The target is ribosome-binding factor A from the Patescibacteria group: MSSARDERAVSILLEQAGRYIAREAGRDTLITPTRVVVSKDRKDATIYVSVYPDAQEGHALAFLMRHKDLFRNELKKTTRLARLPYIRFELDRGERNRQHLEELTRELEATSESTEESA

The starting binder is a 120-residue nanobody: EVQLVESGGGLVQPGGSLTLSCAASGSIRLILLSAWYRQAPGKKRELVAGIGLNGVTIYMDSVKGRFTISRDNAKNSVYLQMNSLRAEDTAVYYCAALVVTTGSGASYYWGQGTLVTVSS

Backbone model:
């Protein structure tokens, strides 16, 4: 599951993805990295993004797929991660697989009472 | 740790204006997204406006043209200018931010909320 090393990698990946997207993506679409899941062997990482407007999801994914290797190369220059995972991007579909939440997100009420997670 | 503090709520007549402010403080590596939500009595919390790191904004349909979200990255602050207020805008307004902190992934942080009452 998660470890202190994985938590640091997640934080670095989220920050660097946010900065990369802010620099490289067009200004007509809001693309926000929201969470990262690192594989058990740490070879792969999936960066989940939310996209607004949702009609632009296809363009956003196409942009991210075009840029994943460039982004990974940027990570080599900007981070000290011991092993740099291969990067995938996926849409964050309103987080239906969150089974428990951190204290802050519990205050959202929507996530702890999320009947939408079952959809 | 990260704290969000809202200010600017109050009682206002229909047609009036208010500016809400939200200041973030603490161990902030990067704020990925800032937003205002609101919750009226008996209703679900709803997204009012959001602003991303690159300045892209989103608004719910009922506030477009009346509300403006903006951010000041140097102050880690986000603002909601509310004009042409209506009775249906009465709600508790919450500041929220998706924040990357040192040594952790991203988490949502919320303020305690500020009440806006538009009396008819």
């Amino acid at each position: 599951m998660s470890s202190a090393r994985d938590e640091r990698a997640v934080s670095i990946l989220l920050e660097q993805a946010g900065r990369y997207i802010a620099r490289e993506a067009g200004r007509d679409t809001l693309i926000t990295p929201t969470r990262v899941v690192v594989s058990k062997d740490r070879k792969d990482a999936t960066i989940y993004v939310s996209v607004y407007p949702d009609a632009q999801e296809g363009h956003a994914l196409a942009f991210l797929m075009r840029h994943k290797d460039l982004f990974r190369n940027e990570l080599k220059k900007t981070t000290r991660l011991a092993r740099l995972p291969y990067i995938r991007f996926e849409l964050d579909r309103g987080e239906r697989n969150r089974q428990h939440l951190e204290e802050l997100t519990r205050e959202l009420e929507a996530t702890s009472e999320s009947t939408e997670e079952s959809a | 740790e990260v704290q969000l503090v809202e200010s600017g709520g109050g009682l206002v007549q229909p047609g009036g204006s208010l500016t809400l402010s939200c200041a973030a403080s603490g161990s902030i590596r990067l704020i990925l997204l800032s937003a205002w939500y609101r919750q009226a009595p008996g209703k679900k919390r709803e997204l009012v406006a959001g602003i991303g790191l690159n300045g892209v904004t989103i608004y719910m349909d009922s506030v477009k043209g009346r509300f403006t979200i903006s951010r000041d990255n140097a102050k880690n602050s986000v603002y909601l200018q509310m004009n042409s207020l209506r009775a249906e805008d009465t709600a508790v307004y919450y500041c929220a931010a998706l924040v990357v902190t040192t040594g952790s992934g991203a988490s949502y942080y919320w303020g305690q909320g500020t009440l806006v009452t538009v009396s008819s």

The site centres on a target helix bearing S11, E15, R19 and A22, the loop around R27, and strand residues L30, P33, T34 and Y52. Of the nanobody's three binding loops, CDR1 meets the middle of the helix, CDR2 covers its end and the adjoining loop, and CDR3 lies by target S11. Numbering is sequential along each chain and follows no antibody scheme.

All structures and binding changes here are computed predictions, not experimental observations. Each round makes replacements in the parent, the best binder so far.

## Round 1

Problem: What verdict would you give V56R + Y108L for predicted binding?

Solution: Unfavourable; predicted binding goes down. Binder V56 rests against target R27, T29 and L30, while binder Y108 only grazes target L104. The variant cannot be placed reliably. An arginine beside target R27 may be repelled, though neither replacement is tested alone.

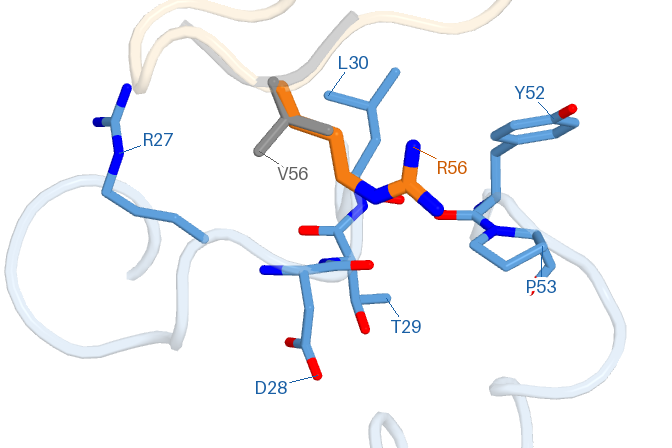
V56R is overlaid on the parent's pose near target R27, T29 and L30, with the old side chain gray, the new one orange and target residues blue. In every panel, a dashed line is a polar contact in that particular model; the text goes by what most predictions agree on, which may be fewer bonds.

## Round 2

Problem: Is N54W + Y109W predicted to bind more strongly than the parent?

Solution: No, far weaker in the model. Binder N54 touches target A22 and hydrogen-bonds through its backbone to target R27; binder Y109 has no consistent partner. No dependable pose emerges, perhaps because tryptophan at 54 crowds the end of the helix.

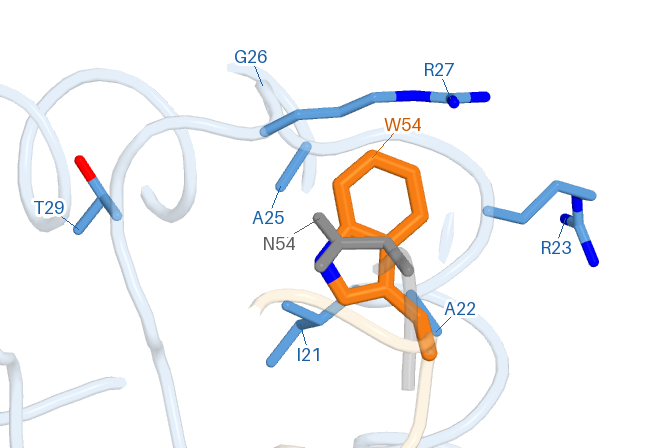
N54W is shown near target A22, G26 and R27.

## Round 3

Problem: What is the predicted effect of I58M + V100S on binding?

Solution: Negative, and strongly so. Binder I58 lies against target L30 and Y52, and binder V100 against target S11, L14 and E15. The variant's placement is uncertain, but flexible methionine and small, polar serine could loosen both patches.

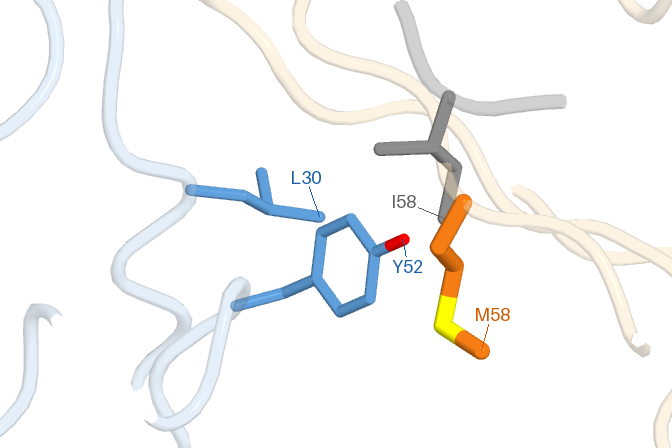
I58M is shown beside target L30 and Y52.

## Round 4

Problem: What is your verdict on L30Y + T101V?

Solution: Unfavourable; computed binding falls sharply. Binder L30 nestles against target E15 and R19, and binder T101 makes a backbone hydrogen bond to target S11. The new contacts are unresolved. Valine retains the backbone groups, so tyrosine's bulk is a plausible but unproven cause.

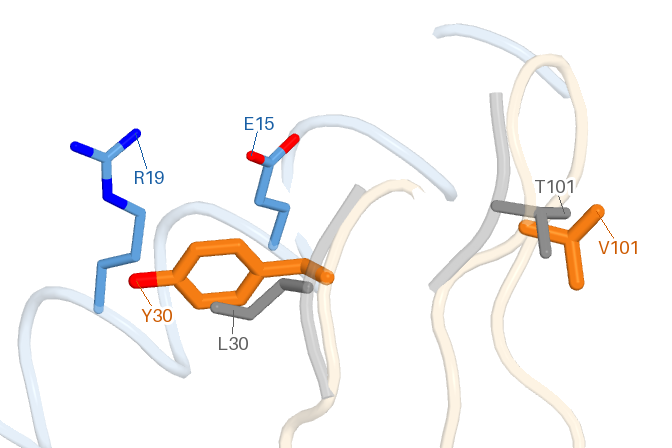
L30Y + T101V is shown with target E15 and R19.

## Round 5

Problem: Is R29G + V56R + I58G a stronger predicted binder than the parent?

Solution: No, it is predicted to be much weaker. Binder R29 forms a salt bridge with target E15, while binder V56 and I58 together cover target R27, T29, L30 and Y52. The variant has no trustworthy pose. The glycines remove two contacting side chains, and arginine may again suit the loop poorly.

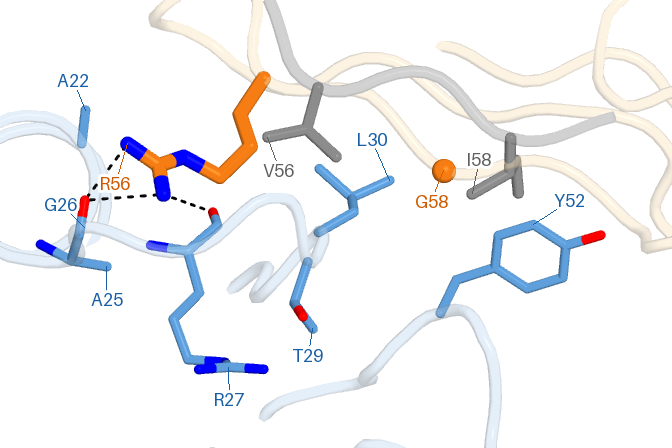
V56R + I58G is shown near target R27, L30 and Y52.

## Round 6

Problem: What effect should V56E + G105L have on modelled binding?

Solution: Negative, by a wide margin. Binder V56 sits on the target loop, and binder G105 skims target E7, V10, S11 and L14, where leucine may not fit. No clear pose results. Both charges at 56 have now accompanied losses, hinting that compact nonpolar packing matters more than pairing with target R27.

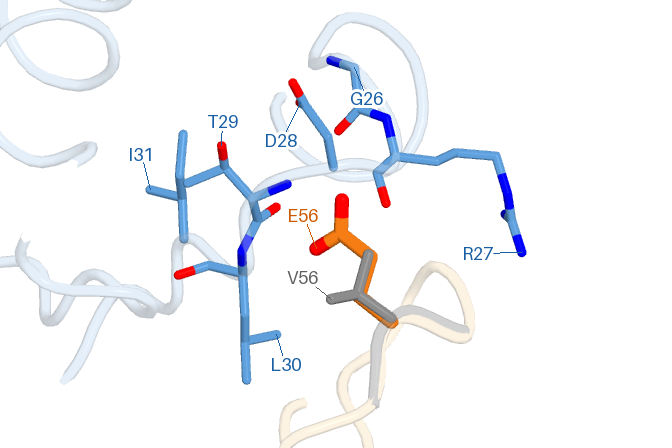
V56E is overlaid on the parent's pose near target R27, T29 and L30.

## Round 7

Problem: How would you judge L32Y + G103N?

Solution: Unfavourable; expected binding goes down. Binder L32 leans on target P33, and binder G103 brushes target E7, R8 and S11. Both replacements add bulk, but without a reliable pose, crowding remains a guess.

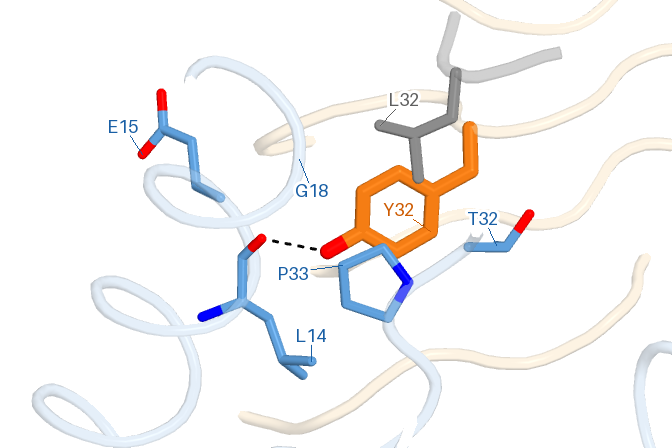
L32Y is shown near target L14, G18 and P33.

## Round 8

Problem: Is R29H + L53D + V56S expected to bind more strongly than the parent?

Solution: No, far weaker by prediction. Binder R29 pairs with target E15, binder L53 covers target A22, and binder V56 meets the loop. The variant's position is unresolved. Making two hydrophobic CDR2 residues polar probably costs packing, and burying aspartate's charge is generally expensive.

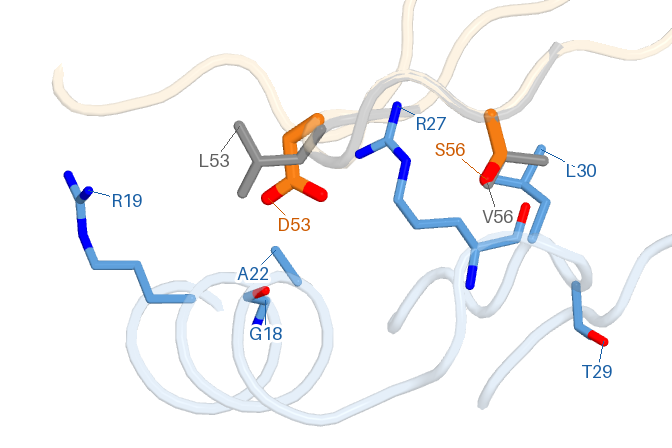
L53D + V56S is overlaid on the parent's pose near target A22, R27 and L30.

## Round 9

Problem: How does R29N + Y108D affect predicted binding?

Solution: Positively; this variant becomes the parent. Binder N29 gives up the salt bridge and only grazes target E15 and R19. Where binder Y108 brushed target L104, D108 lies against target H100 and L101 and hydrogen-bonds to their backbone. The pose shifts, bringing binder L33, L47 and I58 onto target L101, L108 and T105, respectively. These gains may outweigh the lost charge pair.

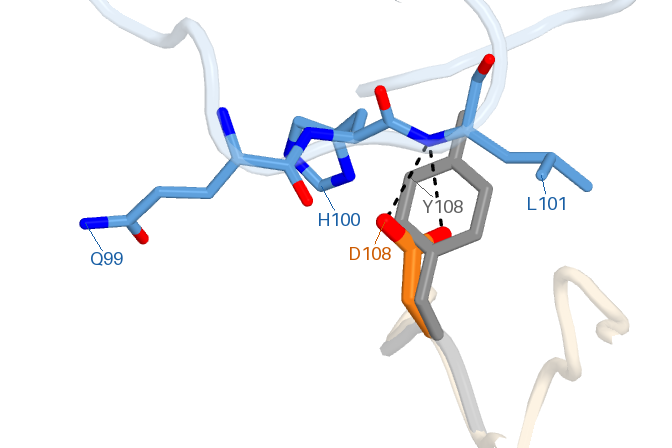
Y108D is shown near target Q99, H100 and L101, with the old binder laid onto the new pose.

## Round 10

Problem: What verdict would you give L30I + L33Y?

Solution: Favourable; predicted binding goes up, and both replacements carry forward. Binder I30 keeps leucine's contacts with target E15 and R19. Binder Y33 still meets target L30 but loses target L101 and E102. Binder Y37, L47 and I58 also release target L104, L108 and T105, respectively. The contacts do not explain the gain.

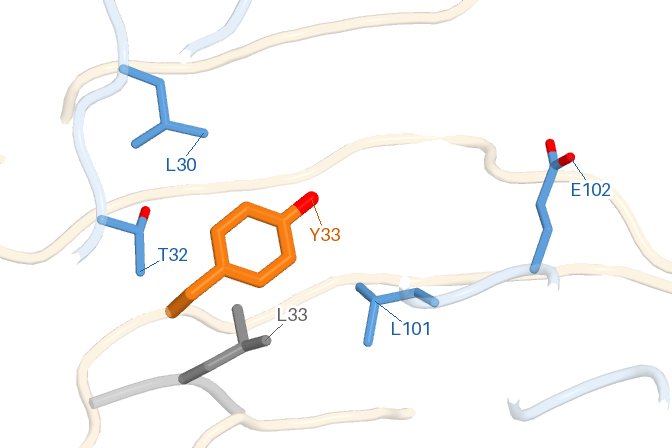
L33Y is shown with target L30, T32, L101 and E102.

## Round 11

Problem: Is Y33D + G52R + G103K a stronger predicted binder than the parent?

Solution: No, it is modelled as much weaker. Binder Y33 rests on target L30, which binder G52 lightly touches, and the backbone of binder G103 bonds to target S11. The variant cannot be positioned with confidence. Two charges beside a hydrophobic leucine are a likely mismatch.

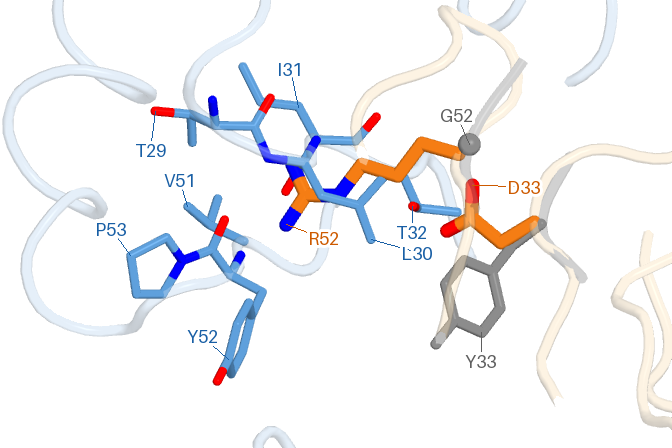
Y33D + G52R is overlaid on the parent's pose near target L30, T32 and Y52.

## Round 12

Problem: What is the computed effect of I30L + V56I + I58G on binding?

Solution: Negative, and large. Binder I30 contacts target E15 and R19, binder V56 target R27 and L30, and binder I58 target Y52. No firm pose emerges. Leucine has served at 30 before, so suspicion falls on the missing side chain at 58 or the added bulk at 56.

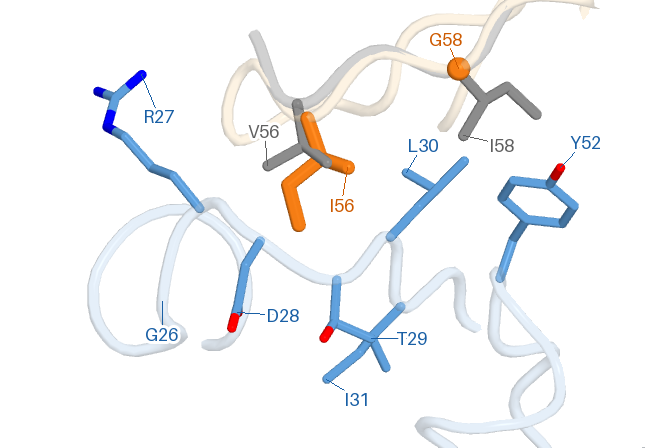
V56I + I58G is overlaid on the parent's pose near target R27, L30 and Y52.

## Round 13

Problem: How would you judge I30D + L32T + G103N?

Solution: Unfavourable; modelled binding drops steeply. Binder I30 sits against target E15 and R19, binder L32 skims the surface around target P33, and binder G103 bonds to target S11. The new geometry is uncertain, but aspartate at 30 could both sacrifice packing and repel target E15.

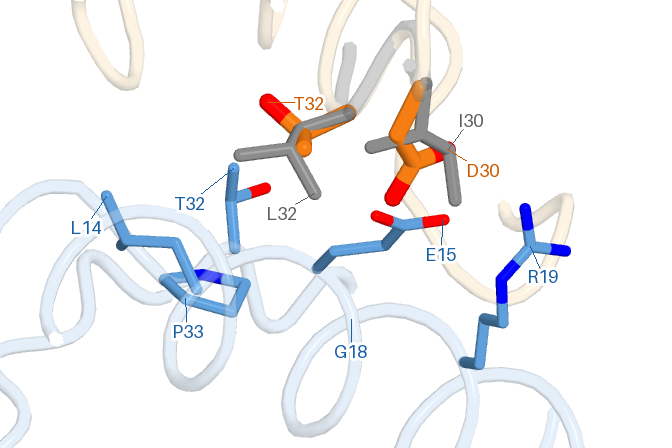
I30D + L32T is overlaid on the parent's pose near target E15, R19 and P33.

## Round 14

Problem: Is Y33L + G103D predicted to bind more strongly than the parent?

Solution: No, weaker in the model. Binder residue 33 touches target L30 either way. Binder D103 loses glycine's backbone hydrogen bond to target S11 and merely brushes target E7 and S11. That loss, repulsion from target E7 or removal of the aromatic ring could each contribute.

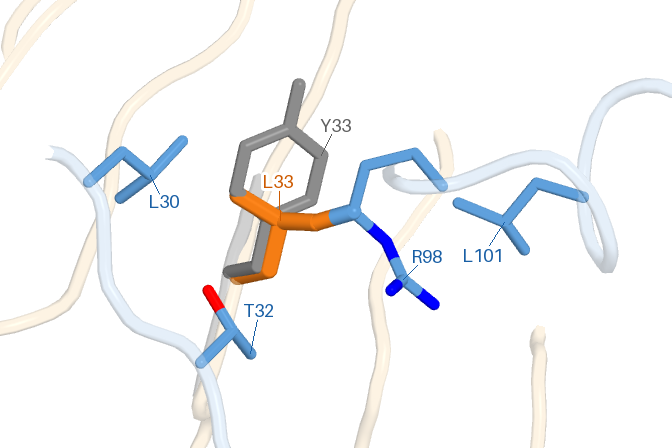
Y33L is shown with target L30, T32, R98 and L101.

## Round 15

Problem: What is the expected effect of I30N + S104Y on binding?

Solution: Negative, and markedly so. Binder I30 covers target E15 and R19, and binder S104 makes a backbone hydrogen bond to target S11. The variant lacks a credible pose. Asparagine may pack poorly on the helix, and tyrosine may distort CDR3.

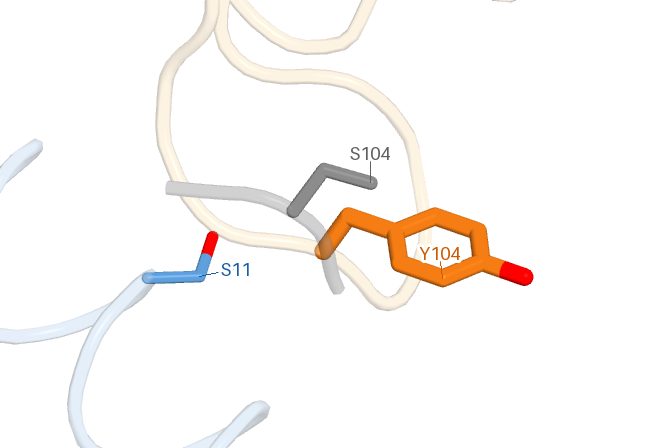
S104Y is shown beside target S11.

## Round 16

Problem: What is your verdict on I30L + L53V + G103Q?

Solution: Favourable; computed binding goes up, making this the parent. Binder L30 adds target G18 to its contacts with E15 and R19. Binder V53 keeps target G18 and trades A22 for I21. The pose shifts: binder N54 also moves from target A22 to I21 and bonds to the backbone of target G26, while binder N29 settles onto target E15. Binder Q103 loses the backbone bond to target S11. The shorter valine may let CDR2 seat more closely, although no replacement is isolated.

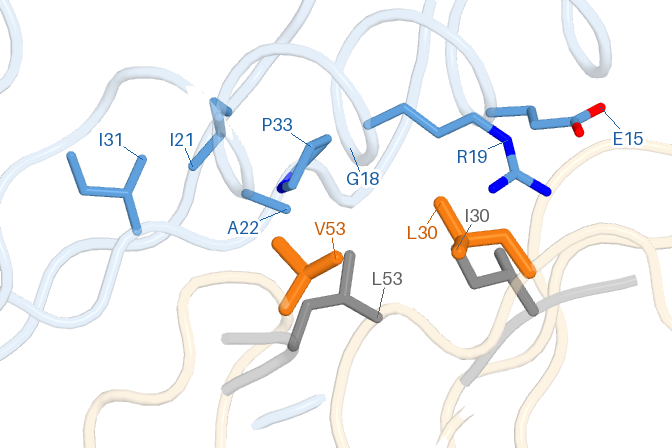
I30L + L53V is shown with target E15, G18, R19, I21 and A22.

## Round 17

Problem: Is L32Y + A106T a stronger predicted binder than the parent?

Solution: No, far weaker by prediction. Binder L32 rests on target P33, and binder A106 grazes target L14 and T34. The variant's contacts cannot be established. A second loss involving L32Y suggests limited room at 32, though each comes with another replacement.

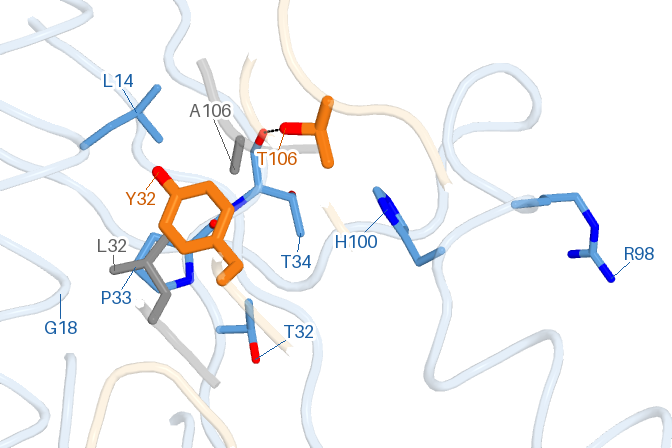
L32Y + A106T is shown near target L14, P33 and T34.

## Round 18

Problem: What effect does N29G + V53L have on predicted binding?

Solution: Negative, by a wide margin. Binder N29 hydrogen-bonds to target E15 and, through its backbone, to R19; glycine hardly reaches either. Binder L53 returns from target I21 to A22. The pose shifts, and binder N54 makes the same move, losing its bond to target G26. Weakening CDR1 and CDR2 together probably explains the drop.

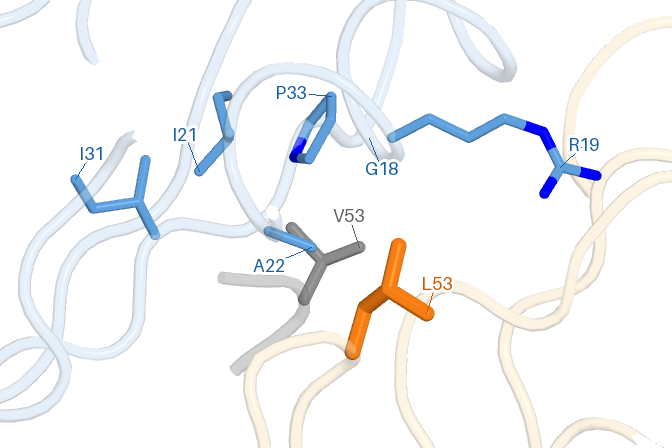
V53L is shown near target G18, I21 and A22.

## What this target wants

The best design overall comes from round 16: EVQLVESGGGLVQPGGSLTLSCAASGSINLILYSAWYRQAPGKKRELVAGIGVNGVTIYMDSVKGRFTISRDNAKNSVYLQMNSLRAEDTAVYYCAALVVTTQSGASDYWGQGTLVTVSS

It carries R29N + L33Y + L53V + G103Q + Y108D, with position 30 back at leucine. It is predicted to bind far better than the start, and its interface is modelled with confidence.

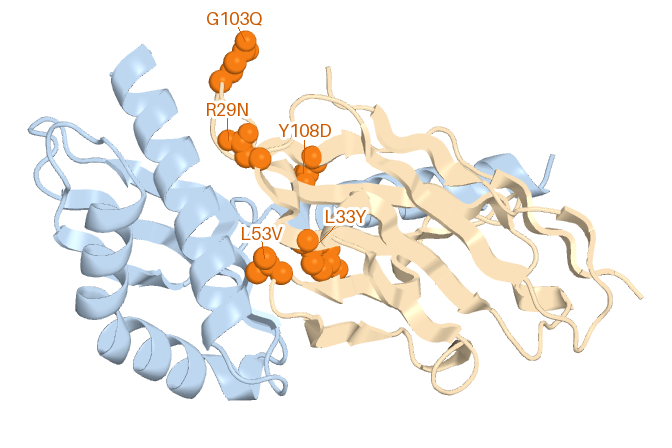
The final complex shows the target in pale blue and the binder in pale orange, with side chains that differ from the start as orange spheres.

The predictions favour compact nonpolar side chains over the target's helix, loop and strands. That means leucine or isoleucine at binder 30 against target E15 and R19, leucine at binder 32 on target P33, and valine at binder 53 against target G18 and I21. Binder V56 and I58 cover the patch around target L30, with an aromatic ring accommodated at binder 33, and binder L98 meets target T34 and R98.

They also favour small polar anchors: binder N29 at target E15, where a salt bridge is dispensable, and binder N54 along the target loop's backbone. In CDR3, binder V100 and the backbones of T101, S104 and G105 hold target S11. Binder Q103 and D108 arrive in improving rounds but have no firm final contacts.

Because replacements always come in groups, these preferences are inferences. The predictions argue against charges at binder 33, 52, 53 and 56, small polar residues at 30 and 100, large aromatics at 30, 32, 54 and 104, and glycine at 29 or 58.